The starting design is a 76-residue minibinder that rests its first and third helices against a stretch of loops on its target, a low-complexity protein from Cyanobacteriota. Every structure and outcome here comes from computation, with nothing measured at the bench.

Target sequence, possibly one domain of the full protein: MDRLTKDALLAAYQNGQRCFAAIDLTGAELFEVDLRQIDLQGSCLDESYIPYGNLSGAKLGGASLIKAHLGDVNLYGADLQAALLTGADLGRADLRGANLHEANLDGANLSGADLRGANLSATNLEGANLSAAKLEGANLKGANLSRCNLFRATGADLVESRCDSTTILPNGYNYGR

Starting binder: MISEEEKKSVKKIARVALGKFENYVEAMRPEAYDRLYNFLIEEKEKDYDEMELYKKGLEFIEENYGEIIEREKAKQ

Here is the predicted structure of the unmutated complex.
Amino acid sequence: MDRLTKDALLAAYQNGQRCFAAIDLTGAELFEVDLRQIDLQGSCLDESYIPYGNLSGAKLGGASLIKAHLGDVNLYGADLQAALLTGADLGRADLRGANLHEANLDGANLSGADLRGANLSATNLEGANLSAAKLEGANLKGANLSRCNLFRATGADLVESRCDSTTILPNGYNYGR
Amino acid sequence: MISEEEKKSVKKIARVALGKFENYVEAMRPEAYDRLYNFLIEEKEKDYDEMELYKKGLEFIEENYGEIIEREKAKQ
């Protein structure tokens, strides 16, 4: 997997290039960058720093974003199908309409995230923090919500999701209580 | 002298850095935010860029609130 520096990435993007599939951006320092509609399918962004970044419409299917710093990121309408987001910080991220089908969000921080209309079907949300998240219209069918914190989340439809006694519901009680 | 635009940038950095620890720092608010903001204002006066300030913010939180974070983890 070819490694690309921040400067090379941004220069190519500014010149109109959008295809950066399967590149190595591990640890990349991309604070507040504008990468709208970038194609990073299958790329490695593990431990990258993208707070306040604009990745709206980005193609991130199959990408690895393990422990990435994505606080306040714009991922509106992004494709994150099957992405690895284990331990990532997505606090207050804009994920409206994002496709997270089969993504792995084990242990991720999604506190305050806007997930309205997002596809979270078959996601692994084990141990994830969804406190205060907005989930109106989100699809949670088949999502694993073991140890998930939904305290003060709004609009969650938990029918056909996988809750258990470790799931904290929006009212603050554990599931089945 | 820090401009109003730079103050806005520091506020954004403080918010996102503290937000990473949302699970563990509830009892420290708003005190934690004010302390972090003031620290980052001082660091911005040293002409650090936004990425450097974010990393310094994370280090500040770990150094000053790490014990609270560990205690809250133990409750899970």

On helix 1, binder Lys12 forms a salt bridge with target Glu32, binder Val16 nestles against target Pro51, Tyr52 and Gly71, and binder Lys20 lies against target His69 and Asp89. On helix 3, binder Met51 and Tyr54 cover target Phe31 and Tyr49, while binder Lys55 pairs with target Glu29. Each step modifies the best design so far, called the reference, and is judged against it.

Problem: How do G19W and M51H together alter the way the binder recognises the target?

Solution: Predicted recognition worsens sharply. In the reference, the backbone of binder Gly19 hydrogen-bonds to target Asn109, and binder Met51 touches target Glu29, Phe31 and Tyr49. The variant cannot be placed reliably on the target. Tryptophan's bulk or histidine's polarity could be responsible, but this step cannot separate them.

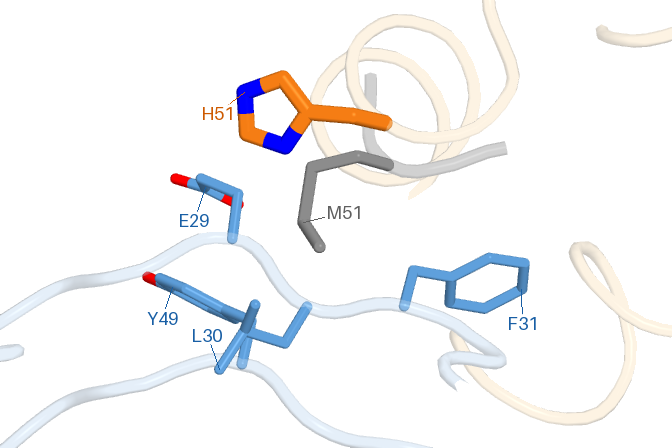
M51H is shown with the old side chain in gray, the new one in orange, and target Glu29, Phe31 and Tyr49 in blue. Throughout, dashed lines are the polar contacts of just the one model drawn; the text counts only contacts that most of the models share.

Problem: Is M51F an upgrade over the reference for binding?

Solution: No, it is a predicted downgrade. The new phenylalanine still meets target Glu29 and Tyr49 but loses Phe31. Binder Tyr54 also loses contact with target Pro51, and binder Arg15 loses its hydrogen bond to target Tyr52. A rigid ring may follow this surface less well than flexible methionine does.

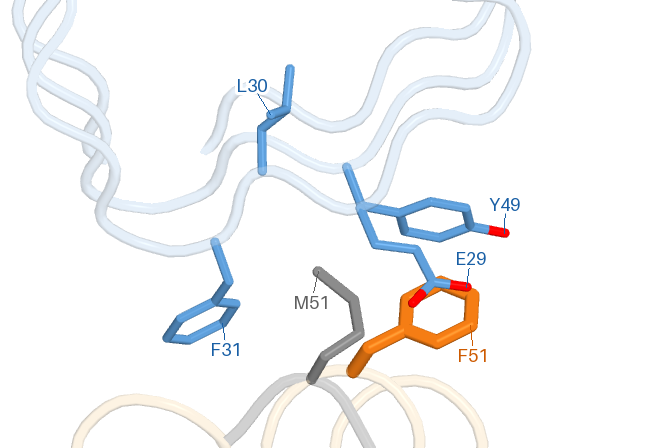
M51F is shown beside target Glu29, Phe31 and Tyr49.

Problem: How does the V16A variant compare with the reference in affinity?

Solution: It is predicted to fall far short. Binder Val16 sits against target Pro51, Tyr52 and Gly71, and with alanine there, no dependable bound arrangement emerges. Trimming valine's branches probably removes nonpolar contact that seats helix 1.

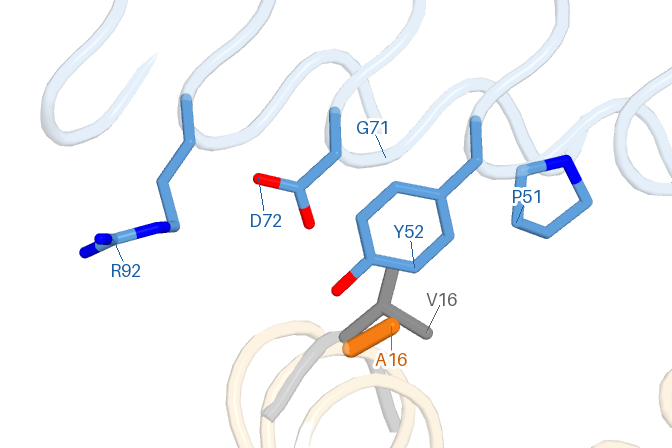
V16A is shown with target Pro51, Tyr52 and Gly71.

Problem: Does K20H make this a better binder?

Solution: Yes, the prediction says it does, and K20H is carried forward. Lysine merely lies against target His69 and Asp89, whereas histidine keeps that contact and hydrogen-bonds to both. Its compact ring, which can donate and accept hydrogen bonds, seems to suit this polar patch. The gain comes even though binder Arg15 loses its bonds to target Tyr52 and Asp72, and binder Asn23 fits less closely against target Asn129.

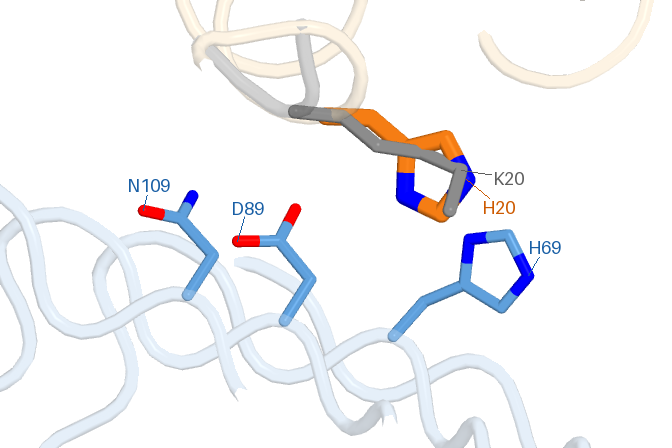
K20H is shown with target His69, Asp89 and Asn109.

Problem: Is E50N a gain or a loss for binding?

Solution: It is a predicted gain, and it joins the reference. Binder Glu50, on helix 3, touches target Phe31 but brings a negative charge close to target Glu32. Asparagine keeps the Phe31 contact and hydrogen-bonds to Glu32, so relief of charge repulsion is a likely reason.

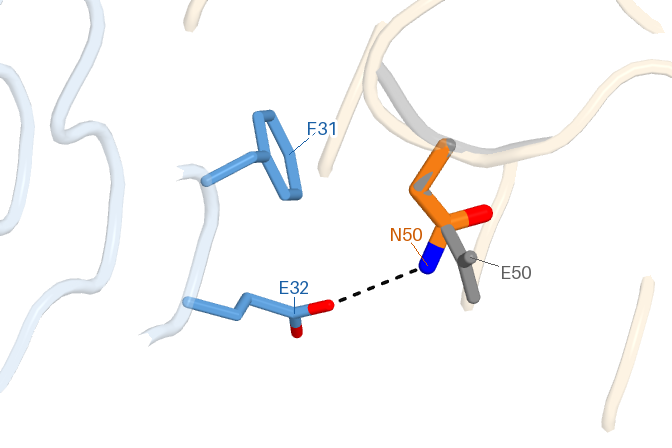
E50N is shown beside target Phe31 and Glu32.

Problem: How do I13V and E22A alter recognition of the target?

Solution: Predicted recognition improves, and both substitutions are kept. Before and after, binder position 13 on helix 1 only grazes target Phe31, and binder loop position 22 only brushes target Asn109, Ser111 and Asn129. The contacts do not explain the gain, and neither substitution can be credited alone.

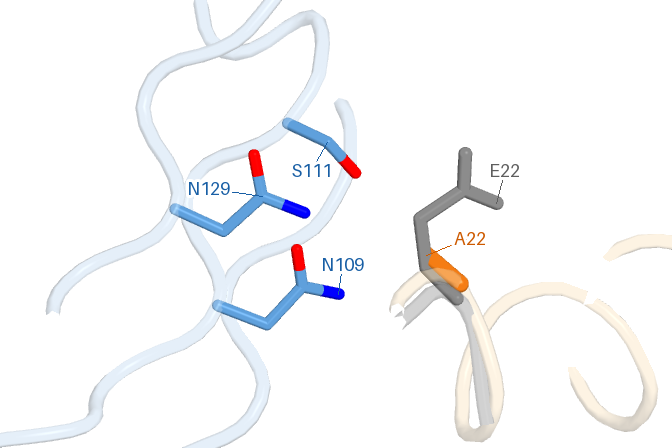
E22A is shown with target Asn109, Ser111 and Asn129.

Problem: Is R15M with G19N an upgrade over the reference?

Solution: No, it is a sideways move in predicted binding, and the reference stands. On helix 1, binder Met15 still lies against target Arg92, without arginine's like charge. Binder Asn19 keeps the backbone hydrogen bond to target Asn109, which needs no particular side chain. The substitutions may each be neutral, or their effects may cancel.

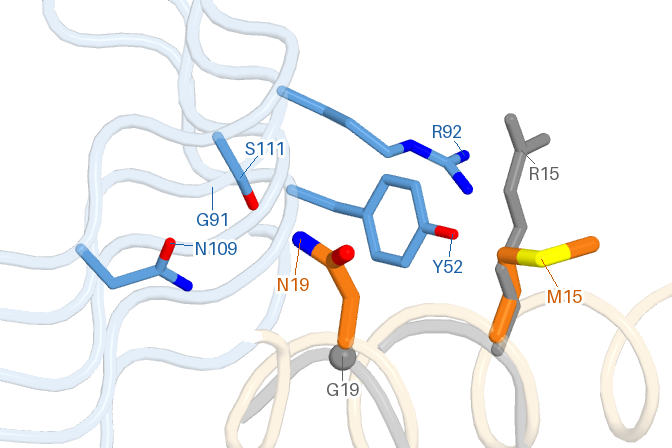
G19N and R15M are shown with target Tyr52, Arg92 and Asn109.

Problem: How does the affinity of the M51R variant compare with that of the reference?

Solution: Its predicted affinity falls far short. Arginine gives up methionine's contacts with target Glu29, Phe31 and Tyr49 and ends up near the positive charge of target Lys6. A charged side chain appears poorly suited to this largely aromatic patch, and a regained salt bridge between binder Arg15 and target Asp72 does not compensate.

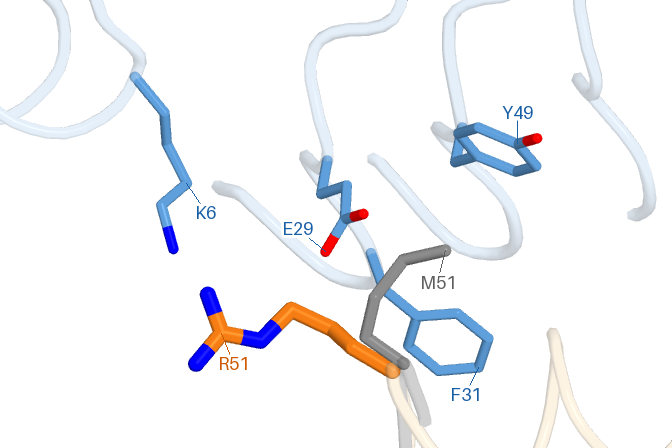
M51R is shown with target Lys6, Glu29, Phe31 and Tyr49.

Problem: Does D47G make the design a better binder?

Solution: No, predicted binding is about the same, and the substitution is not kept at this step. Binder position 47 lies in a loop and makes no lasting contact with the target as either aspartate or glycine.

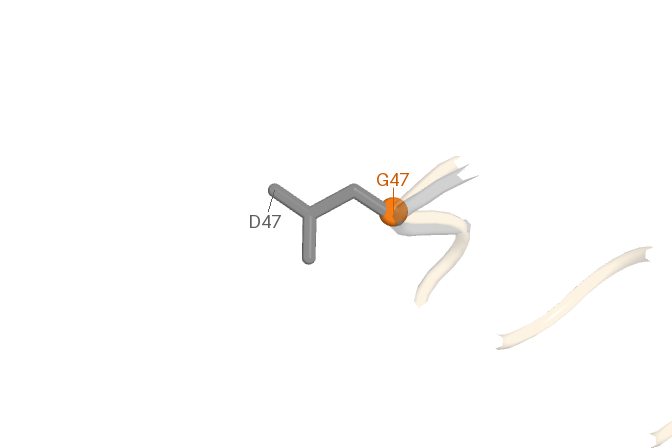
D47G is shown with no target residue close enough to draw.

Problem: Is K12Y a gain or a loss for binding?

Solution: It is a predicted loss. The new tyrosine on helix 1 keeps the contact and backbone hydrogen bond with target Tyr52. It also touches and hydrogen-bonds to target Glu32, but lysine's salt bridge is gone. That acidic side chain seems to prefer a positive partner to a neutral one.

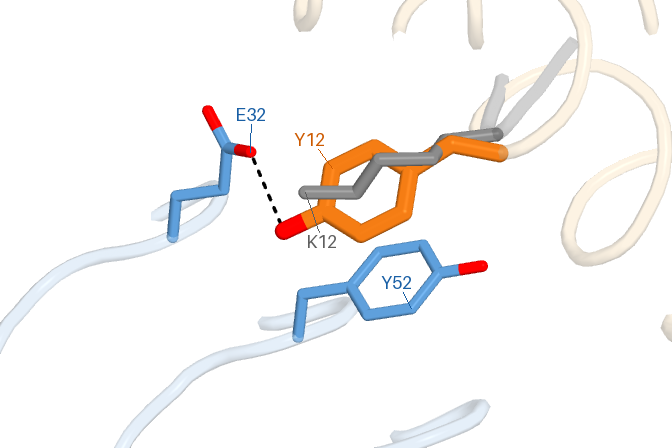
K12Y is shown beside target Glu32 and Tyr52.

Problem: How do R29G, I41V and D47G together change recognition of the target?

Solution: Computed recognition improves, and all three enter the reference. Binder positions 29 and 47 are in loops and position 41 is on helix 2. None touches the target consistently, before or after, so the contacts offer no explanation. D47G alone makes little difference, which suggests a role for one of the others or for the combination.

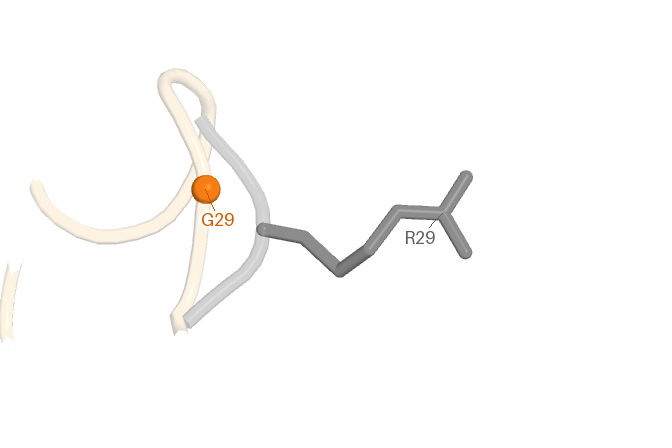
R29G is shown with no target residue near enough to appear.

Problem: Is K55N an upgrade for binding?

Solution: No, it is a large predicted downgrade. Binder Lys55 forms a salt bridge with target Glu29 and lies along target Tyr49. The shorter, neutral asparagine loses the bridge and only skims the ring, so both charge and reach probably matter. Elsewhere, binder Val16 gains contact with target Asp72, while binder His20 sits less snugly against target Asp89.

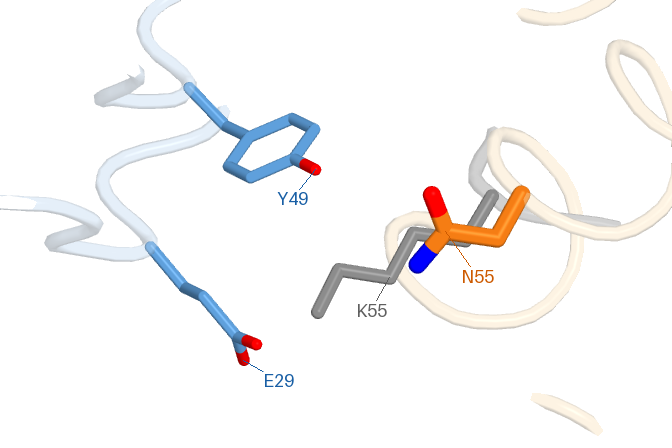
K55N is shown with target Glu29 and Tyr49.

Problem: How does a variant with H20L and M51E compare with the reference in affinity?

Solution: It is expected to fall far short, and its position on the target is uncertain. Leucine's side chain cannot reproduce the hydrogen bond from binder His20 to target Asp89. Glutamate would put a negative charge where binder Met51 meets target Glu29, Phe31 and Tyr49. Either change, or both, could account for the drop.

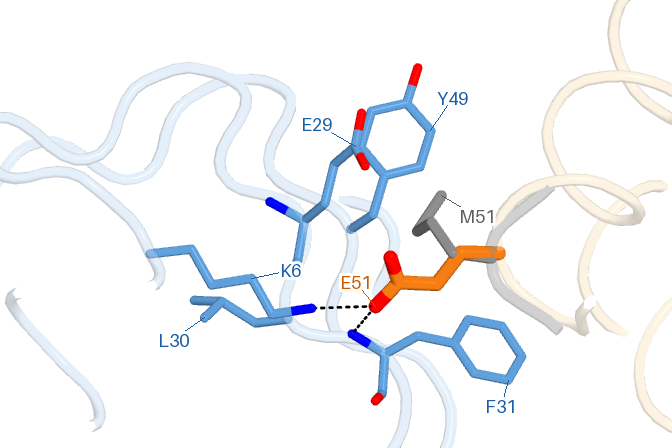
M51E is shown with target Lys6, Glu29, Phe31 and Tyr49.

Problem: Do M51F and K55R make this a better binder?

Solution: No, they make a worse one in the prediction. Binder Phe51 touches target Glu29, Phe31 and Tyr49 this time, as methionine does. Binder Arg55, although still positive, loses the salt bridge to target Glu29 and hardly reaches Tyr49. Because M51F is also unfavorable alone, the share due to K55R is unclear.

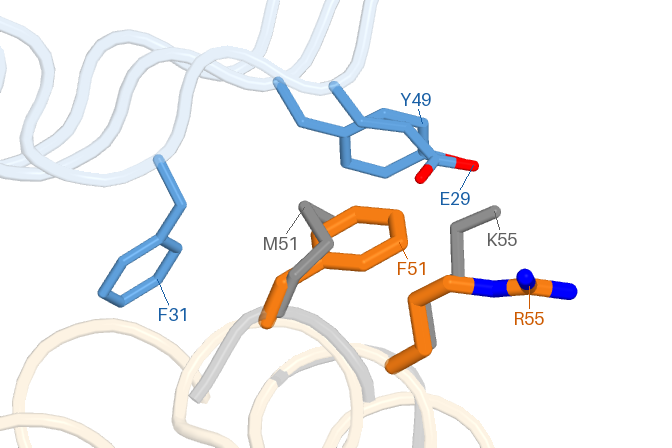
M51F and K55R are shown beside target Glu29, Phe31 and Tyr49.

Problem: Is N23R a gain or a loss for binding?

Solution: Seemingly neither: the prediction is a wash, and the reference stays. Binder Asn23, in the loop after helix 1, hydrogen-bonds to target Asn129. Arginine bonds instead to the backbone of target Gly107 and Gly127, apparently an even trade.

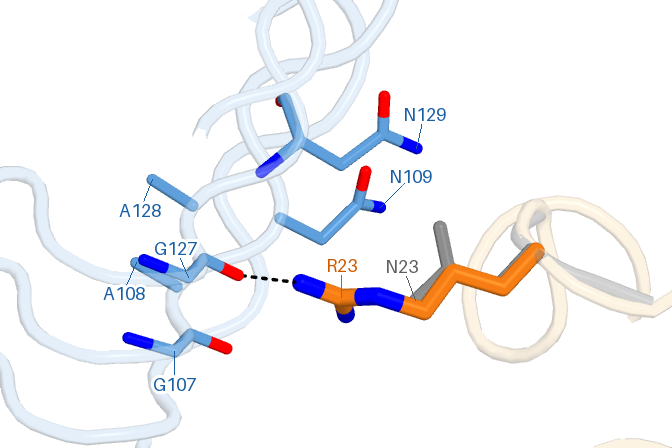
N23R is shown with target Gly107, Gly127 and Asn129.

Problem: How do M51R and Y54I alter the way the binder recognises the target?

Solution: Predicted recognition worsens greatly, leaving no trustworthy bound structure. In the reference, binder Met51 and Tyr54 share target Phe31 and Tyr49, and Tyr54 also touches target Pro51 and hydrogen-bonds to target His69. Isoleucine has neither tyrosine's ring nor its hydroxyl. However, M51R is very damaging alone, so the cost of Y54I is unknown.

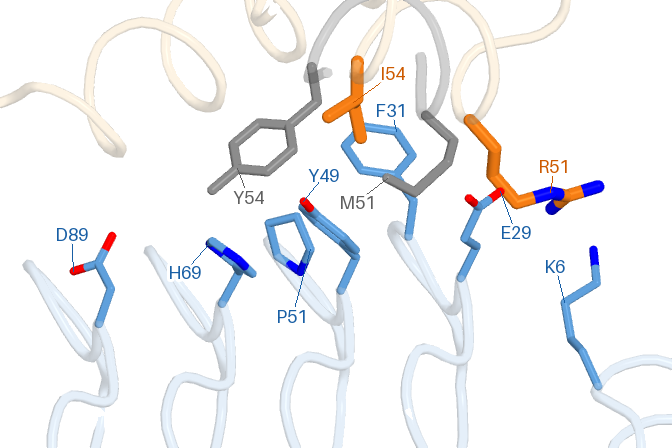
Y54I and M51R are shown with target Phe31, Tyr49, Pro51 and His69.

The best design overall carries I13V, K20H, E22A, R29G, I41V, D47G and E50N, and its predicted binding is far better than that of the start.

Final binder: MISEEEKKSVKKVARVALGHFANYVEAMGPEAYDRLYNFLVEEKEKGYDNMELYKKGLEFIEENYGEIIEREKAKQ

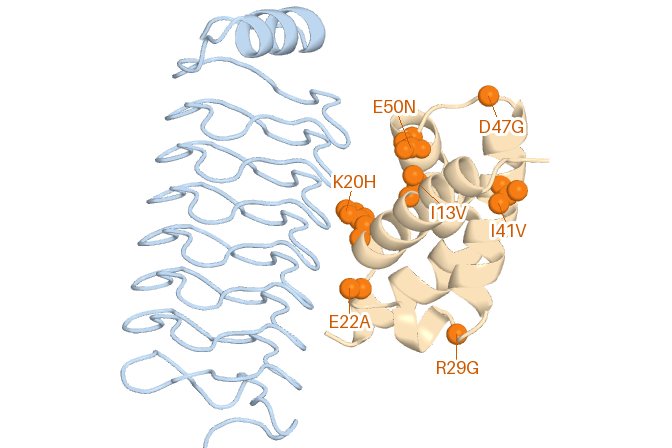
The final complex is shown with the target in pale blue, the binder in pale orange, and side chains that differ from the start as orange spheres.

For this target, the predictions favor a well-fitted nonpolar center. That means valine at binder position 16 against target Pro51, Tyr52 and Gly71, and flexible methionine at binder position 51 over target Phe31 and Tyr49. Binder Tyr54 shares that surface, though it is never varied alone.

Around this center, they favor partners for the target's acidic residues: binder Lys12 for target Glu32, binder Lys55 for target Glu29, and a hydrogen-bonding binder His20 for target Asp89. Neutral asparagine suits binder position 50, while binder positions 15, 19 and 23 appear to allow some variation. The changes to avoid in the binder are shrinking Val16, putting a charge or a rigid ring at position 51, giving up either lysine salt bridge, and placing a negative charge beside target Glu32.